# Side-chain edits to a minibinder against a DUF7678 domain-containing protein

The site on this DUF7678 domain-containing protein posed a mixed chemical problem. Its loops offered aromatic side chains and backbone groups, while its helices interspersed nonpolar residues with charged ones. A binder had to cover the nonpolar surface without leaving buried polar groups unpaired.

Target sequence: MFREKGSVWMGRRFVGEVDGYYVEAQVFDEPSTYGIAFGRISRLDVYPDRSSGFRSRIACYERGWDGGPPQDRRIRRVVEKTVEHFDRKQVDWAVEEKRYRESRE

Starting minibinder, 92 residues: MLKVFPKKIQRIMIKLFRLYFEVLISEDKKEMKKLLKLMKKDFKKLKKEAKKDIEAGDSESEKMKKYKKEANDFFASMSLAMSLSEKKIEAA

This is the structural model for those sequences.
């Protein structure tokens, strides 16, 4: 479950727990080629838990992966679940666009 | 991000993005499977072409370092997109 927090970042900031990891995400209303999996998440930080400091950060995305994409299967799954959560709206838009096109043809 | 790549690489990346979009709007399991197969084929082609550029370029230049980083990030995003596509197909 993700909760929105106040943010110094552009876009909207969310925090939540995924598979026991603490996750912070910067999310825009629109997808972009800079987002993870071309979606809405432009920034993502993964920590071992809620009490972890910045130096405990185990994955960092900001227009690309700091230190390369995560290799650990658990962290990759955390990222996948986070993307699925926020990008459900992107799928909805794609479906609505198709319905609109088909209704005109 | 796409500006760091030569046009031949950009074309493959755009095609991959378009194929993924078609999976997102599809409701037909057979169509989605065909699209995913094309995505896998073009992704393999992309990796091969990027490897050629990296091997031919100056590995010490800042331009090539940025090329490698941006390519790896794109590969990770495309791999995740294909995994999500597989999940959608299974659910259909």
């Amino acid at each position: 479950m993700f909760r929105e927090k106040g943010s110094v970042w552009m876009g909207r900031r969310f925090v939540g727990e995924v598979d026991g990891y603490y996750v912070e995400a910067q999310v825009f209303d629109e997808p972009s080629t800079y987002g993870i999996a071309f979606g809405r998440i432009s920034r993502l930080d993964v920590y071992p838990d809620r009490s972890s400091g910045f130096r405990s950060r185990i994955a960092c995305y900001e227009r690309g992966w700091d230190g390369g994409p995560p290799q650990d299967r658990r962290i990759r799954r955390v990222v996948e679940k986070t993307v699925e959560h926020f990008d459900r709206k992107q799928v909805d838009w794609a479906v609505e666009e198709k319905r609109y096109r088909e209704s005109r043809e | 991000m796409l500006k760091v790549f030569p046009k031949k690489i950009q074309r493959i990346m755009i095609k991959l993005f378009r194929l993924y979009f078609e999976v997102l709007i599809s409701e037909d399991k057979k169509e989605m499977k065909k699209l995913l197969k094309l995505m896998k084929k073009d992704f393999k082609k992309l990796k091969k072409e990027a490897k050629k550029d990296i091997e031919a370029g100056d590995s010490e230049s800042e331009k090539m370092k940025k090329y490698k980083k941006e390519a790896n990030d794109f590969f990770a995003s495309m791999s995740l997109a294909m995994s999500l596509s597989e999940k959608k197909i299974e659910a259909a």

Every structure and binding outcome here came from computation rather than measurement.

In the starting model, binder helix 1 lay against target F38 and the stretch from Q90 to K98. Binder helix 3 ran across target A37, F38 and G64 toward E80 and E84. Each variant was built on the incumbent, the best design up to that point, and compared with it.

## K69→L and L80→Y

K69→L with L80→Y was flagged as probably binding far more loosely than the starting design. On binder helix 3, L80 had rested against target A37, E80 and V83, while K69 only grazed the target's R63–W65 loop. The variant could not be placed reliably, so its contacts were unknown. Tyrosine may have been too bulky for the leucine's space. Neither edit was kept.

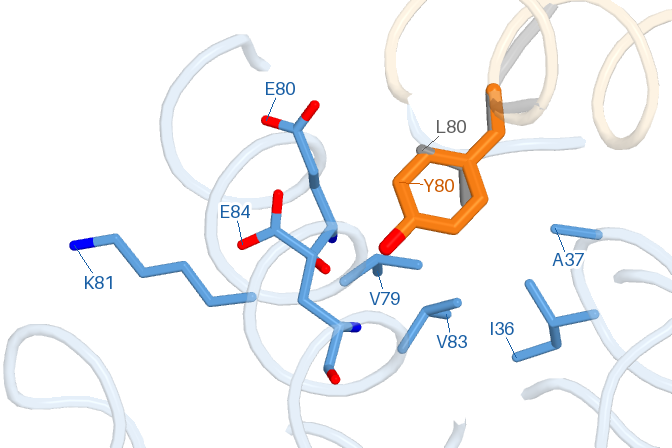
L80→Y laid onto the earlier pose, with the old side chain in gray, the new in orange, and target residues including A37, E80 and V83 in blue. In every panel, a dashed line is a polar contact in that particular model; the text follows the consensus of the predictions, so the two can differ.

## F17→I and K87→R

Introduced into the starting design, F17→I and K87→R produced a predicted gain in binding. On binder helix 1, I17 preserved the contact with target F38. On helix 3, K87 had formed salt bridges to target E80 and E84; arginine kept the E80 bridge and lay against target R77 despite their shared charge. Its flat guanidinium group may have suited that arrangement, although neither edit was tested alone. This variant became the incumbent.

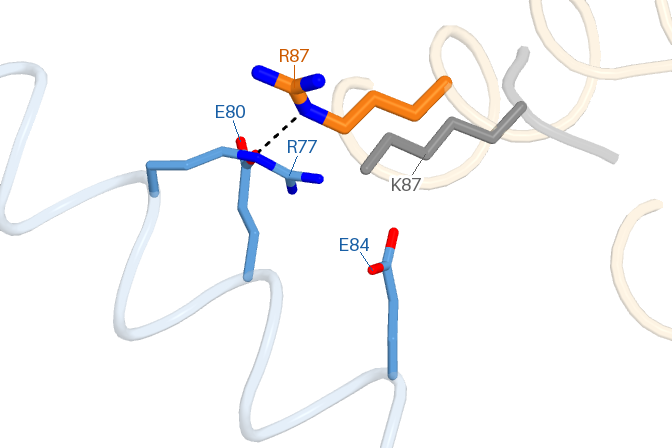
K87→R beside target R77, E80 and E84.

## I25→F and S77→Y

I25→F with S77→Y amounted to a large downgrade in predicted binding. Binder I25, on helix 1, had touched target A94 and V95, while S77, on helix 3, had hydrogen-bonded to the target A37 backbone and touched F38. No dependable pose emerged, but either new ring could have crowded a close approach to the target. The incumbent stood.

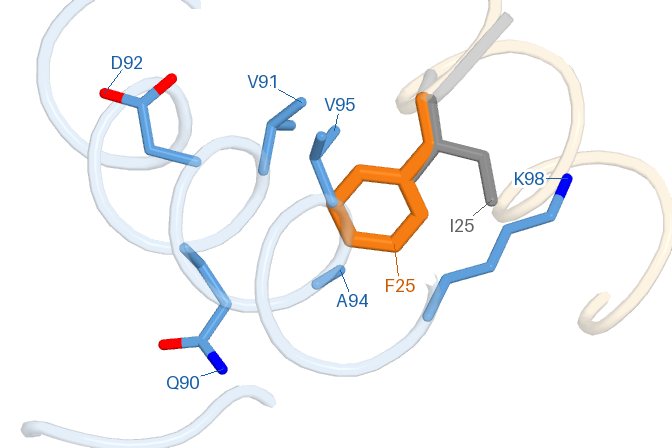
I25→F laid onto the earlier pose, near target A94, V95 and K98.

## F74→L and A81→L

For F74→L with A81→L, the computed verdict was a severely impaired binder. Both original residues had faced target F38 from helix 3, and the variant had no trustworthy placement. Removing an aromatic ring and enlarging an alanine plausibly spoiled the fit around F38. Both edits were dropped.

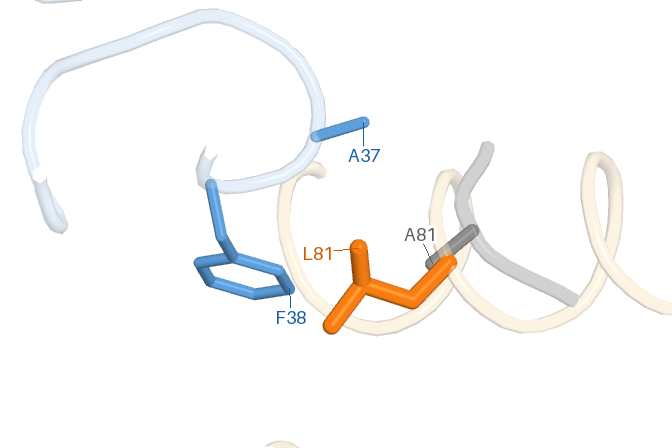
A81→L laid onto the earlier pose, near target A37 and F38.

## L80→I and L84→E

Edited by L80→I and L84→E, the binder was expected to bind less strongly. On helix 3, I80 retained the contacts with target A37 and E80 and added V83. Binder L84 had covered target E80, V83 and E84, whereas the new glutamate lost that packing and sat near the negative charge of target E84. Repulsion and lost nonpolar contact were the likelier causes. The incumbent was retained.

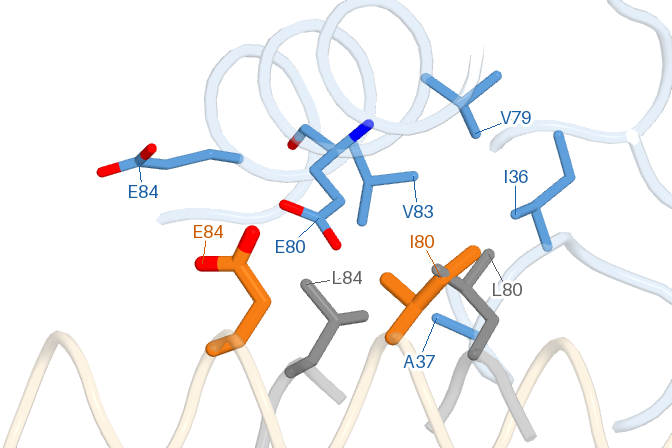
L80→I and L84→E near target A37, E80, V83 and E84.

## D73→H and M78→Y

Modelling D73→H with M78→Y suggested poorer binding. Both helix 3 positions kept their partners, H73 against target G64 and Y78 against target F38. Elsewhere, binder A81 lost contact with F38, and binder K69 lost a hydrogen bond to the target R63 backbone. The edited residues' own contacts did not explain the decline, and the pair was discarded.

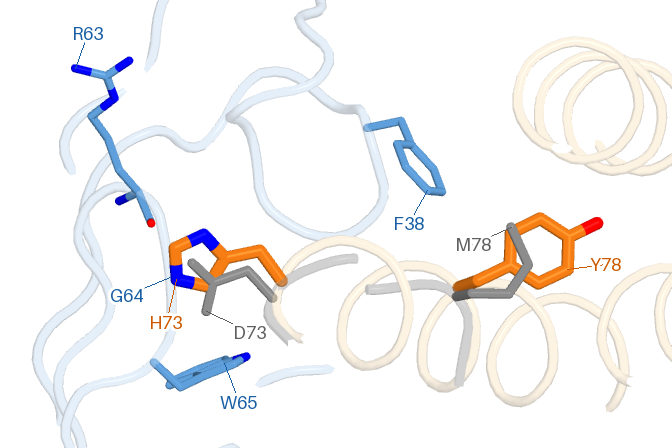
D73→H and M78→Y with target F38, R63, G64 and W65.

## A76→L and L84→R

A76→L with L84→R was predicted to bind far more loosely than the incumbent. On binder helix 3, L76 reached beyond target P69 to W65 and P70. Binder R84 exchanged the leucine's packing for a salt bridge to target E84 and a hydrogen bond to the target D87 backbone. Hydrogen bonds from binder M1 to target Y34 and from binder S83 to target E80 disappeared, suggesting that the larger side chains were accommodated at a cost elsewhere. Neither edit advanced.

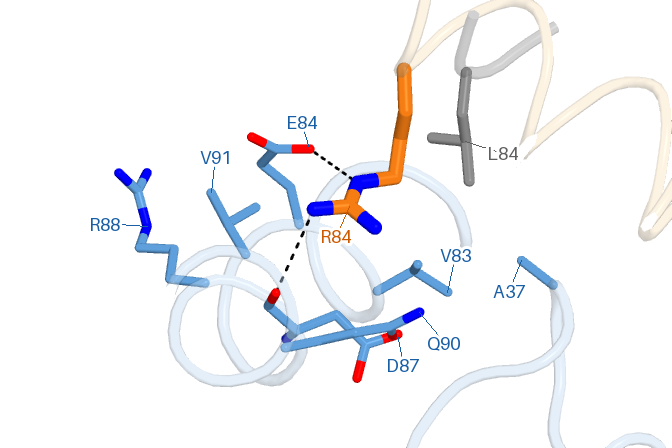
L84→R among target V83, E84 and D87.

## I17→Y and D73→M

Placed in the incumbent, I17→Y and D73→M produced no clear change in predicted binding. Binder Y17 met target F38 from helix 1, as isoleucine had. On helix 3, M73 added target Y34 and R63 to the aspartate's contact with G64. The broader contact may have been worth little, or the edits may have offset each other. The incumbent remained.

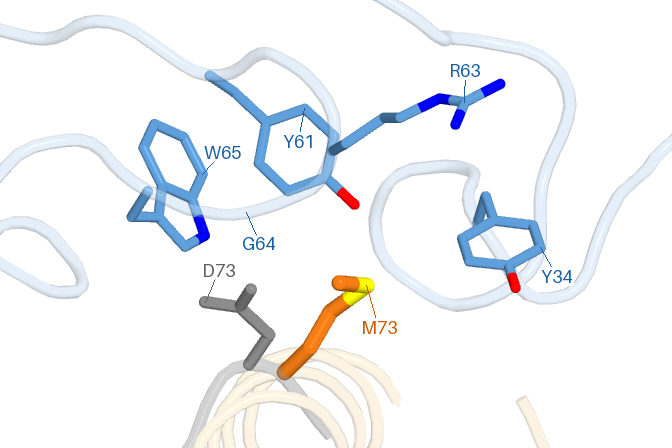
D73→M near target Y34, R63 and G64.

## Q10→R and S77→N

Q10→R with S77→N represented an upgrade in predicted binding. Binder position 10, on helix 1, made no persistent target contact before or after. On helix 3, N77 kept serine's hydrogen bond to the target A37 backbone, added bonds to the G35 backbone and Y61, and nestled against I36, A37 and F38. An amide can both donate and accept hydrogen bonds and reaches farther than a serine hydroxyl, which plausibly suited this loop, though its effect was not isolated. Both edits were carried forward.

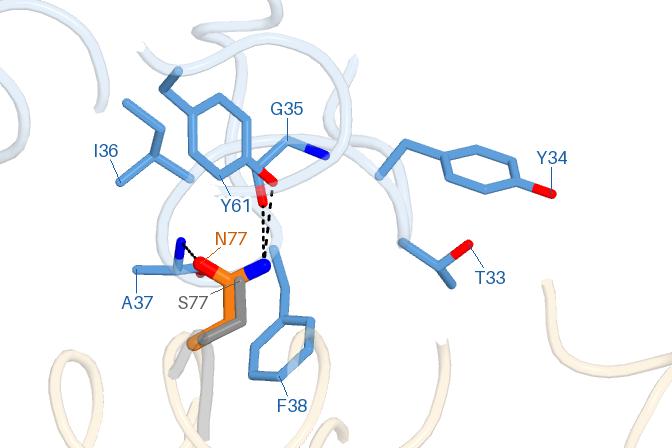
S77→N with target G35, I36, A37, F38 and Y61.

## M1→Q and I14→R

The computed verdict on M1→Q with I14→R was an improved binder. At the binder's N-terminus, Q1 kept the backbone hydrogen bond to target Y34 but lost methionine's packing against T33 and Y34. On helix 1, where I14 had lacked a steady partner, R14 lay against target Y100 and hydrogen-bonded to its backbone. Binder R18 also reached Y100, and binder F21 gained target E96 and E97, suggesting a better-seated helix. This variant became the incumbent.

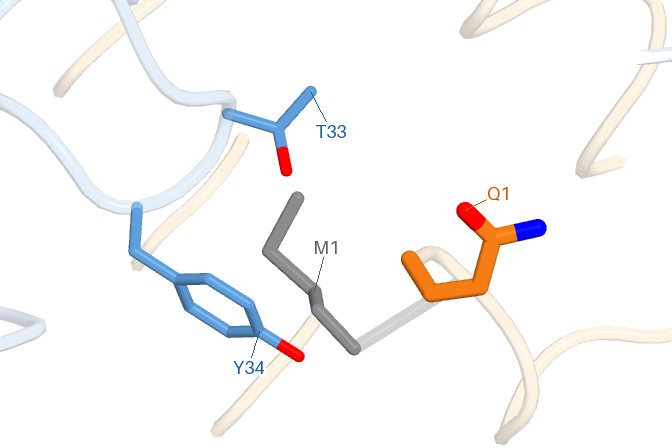
M1→Q beside target T33 and Y34, with the old binder laid onto the new pose.

## F74→V and M78→G

With F74→V and M78→G, the binder was expected to bind far less strongly. Both helix 3 residues had pressed against target F38; valine still did, but glycine scarcely reached it. The pose moved, and binder R14 and I17 lost their packing against target Y100. Reduced nonpolar bulk and glycine's low helix propensity could both have contributed. The edits were rejected.

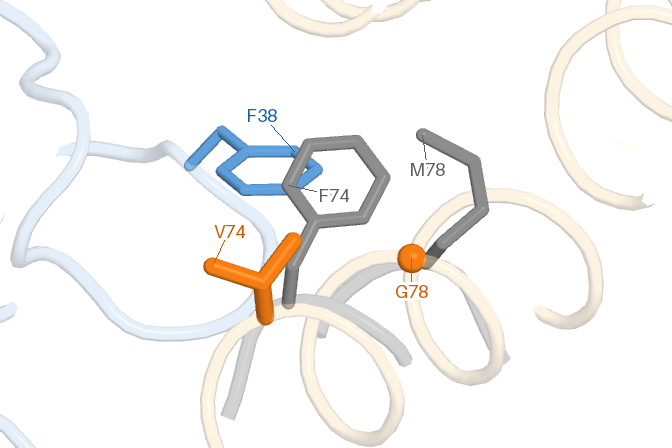
F74→V and M78→G beside target F38.

## R14→V and F21→L

Modelling R14→V with F21→L pointed to poorer binding. On binder helix 1, R14 had held target Y100, and F21 had sat among target F38, W93, E96, E97 and Y100. Neither replacement maintained a target contact, and the salt bridge from binder R18 to target E97 was lost. The shorter side chains apparently could not reach this aromatic-rich surface. The incumbent was unchanged.

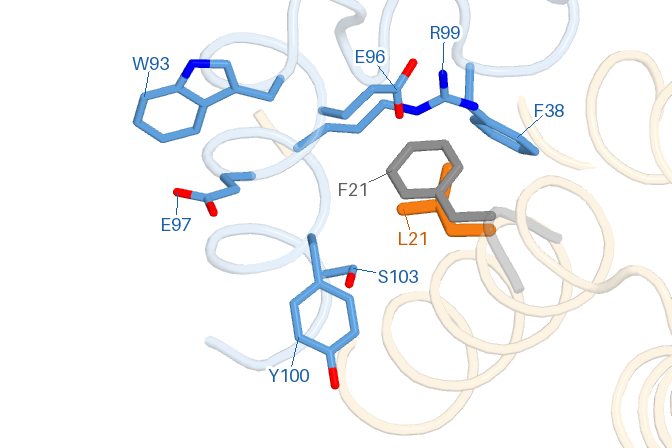
F21→L with target F38, W93, E96, E97 and Y100.

## L24→I and L84→A

L24→I with L84→A was flagged as probably far looser in binding than the incumbent. On binder helix 1, position 24 moved from target W93 to Q90, V91 and A94. On helix 3, A84 lost the leucine's contacts with target E80, V83 and E84, and the binder as a whole shifted. Alanine was probably too short, although isoleucine's different branching may also have mattered. Neither edit was retained.

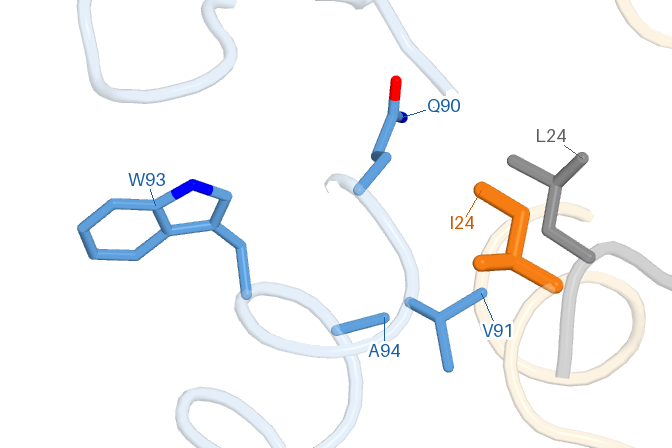
L24→I near target Q90, V91, W93 and A94.

## Q1→R and L80→N

Introduced into the incumbent, Q1→R and L80→N produced a large loss in predicted binding. The binder's terminal R1 kept the backbone bond to target Y34 and gained packing against T33 and Y34, but approached the positive charge of target R63. On helix 3, N80 retained target A37 and lost E80. Charge repulsion, a polar amide in a leucine's place, or both could have accounted for the loss. The incumbent stood.

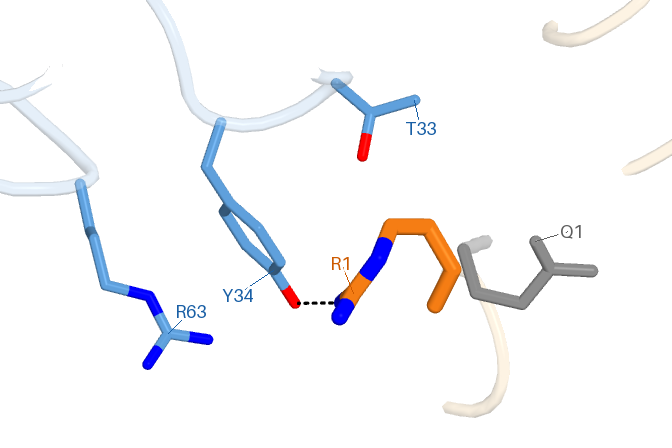
Q1→R with target T33, Y34 and R63.

## R14→M and R87→K

R14→M with R87→K counted as a downgrade in predicted binding. On binder helix 3, K87 reproduced arginine's contacts with target R77 and E80. On helix 1, M14 lost the hold on target Y100, as did binder I17 and R18. This echoed the valine variant and suggested that position 14 benefited from arginine's polar tip as well as its length. Both arginines stayed.

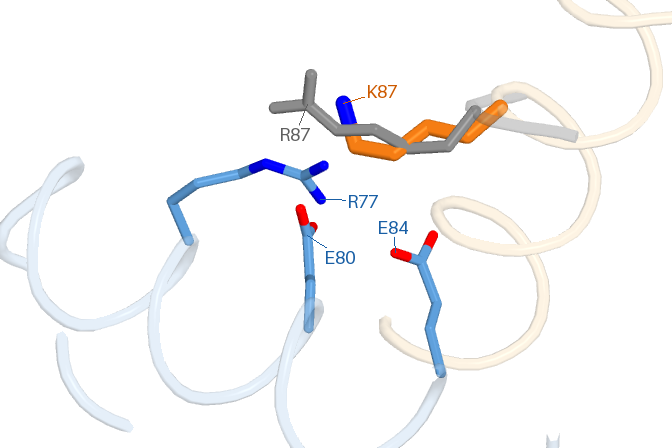
R87→K beside target R77, E80 and E84.

## I25→V and L80→F

For I25→V with L80→F, the computed verdict was an impaired binder. On helix 1, position 25 kept target A94 but exchanged W93 and E97 for V95 and K98. On helix 3, F80 kept target E80 but left A37 for W65, R76 and V79. The binder moved, and its R14 and I17 no longer lay against target Y100, perhaps because the ring required a different seating. The pair was set aside.

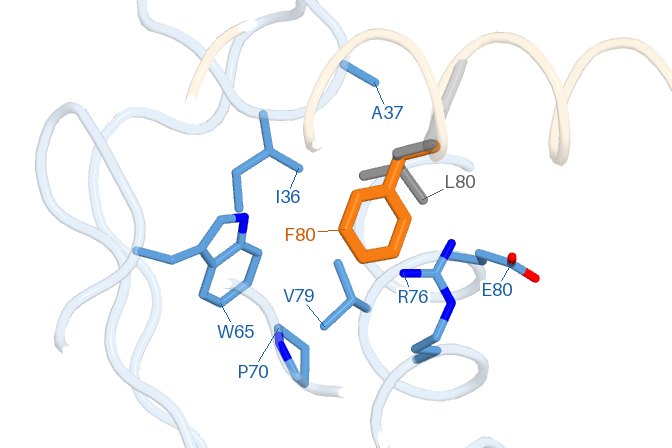
L80→F among target A37, W65, R76, V79 and E80.

## E22→D and L84→R

Edited by E22→D and L84→R, the binder was expected to bind much less strongly. On helix 1, D22 replaced an unfavorable approach to target E97 with a salt bridge to R101. On helix 3, R84 gave up the leucine's packing to pair with target E84 and hydrogen-bond to D87 and Q90. The pose changed, and helix 1 lost packing against target Y100. The new polar contacts apparently did not repay those losses, and neither edit was kept.

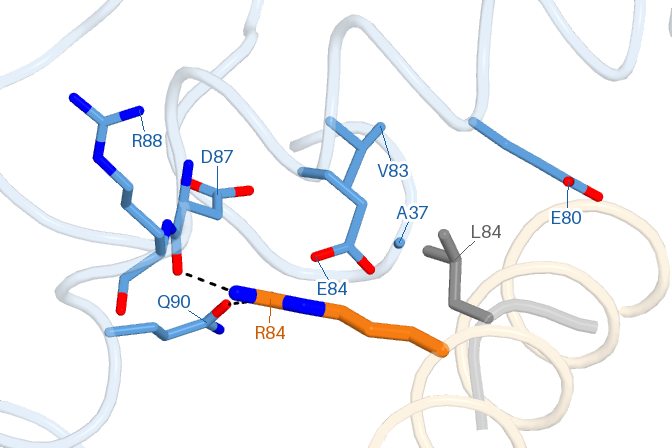
L84→R near target V83, E84, D87 and Q90.

## The best design and what the target favored

The best design carried M1→Q, Q10→R, I14→R, F17→I, S77→N and K87→R. Its predicted binding was far better than that of the start, and its interface was modelled with confidence.

Final sequence: QLKVFPKKIRRIMRKLIRLYFEVLISEDKKEMKKLLKLMKKDFKKLKKEAKKDIEAGDSESEKMKKYKKEANDFFANMSLAMSLSERKIEAA

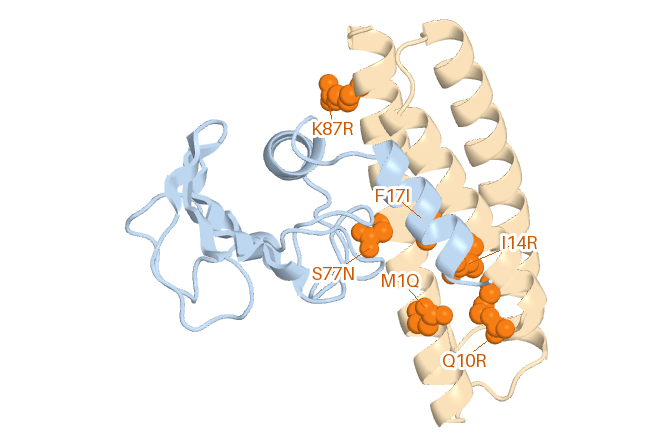
The final complex, with the target in pale blue, the binder in pale orange, and side chains that differ from the start as orange spheres.

Because edits came in pairs, preferences at single positions remained inferences. The predictions favored nonpolar cover for target F38 from binder I17, F21, F74 and M78, with binder F21, L24 and I25 against target W93. They favored arginine at binder position 14 to engage target Y100, supported by binder R18 pairing with target E97. On helix 3, they favored a compact amide at 77 for the target A37 backbone and Y61, leucines at 80 and 84, and a positive side chain at 87 facing target E80.

The predictions disfavored variants with aromatic rings at binder positions 77 or 80, shortened side chains around target F38, or a charged or very small residue at binder position 84. New salt bridges did not rescue variants that gave up the packing of these two helices.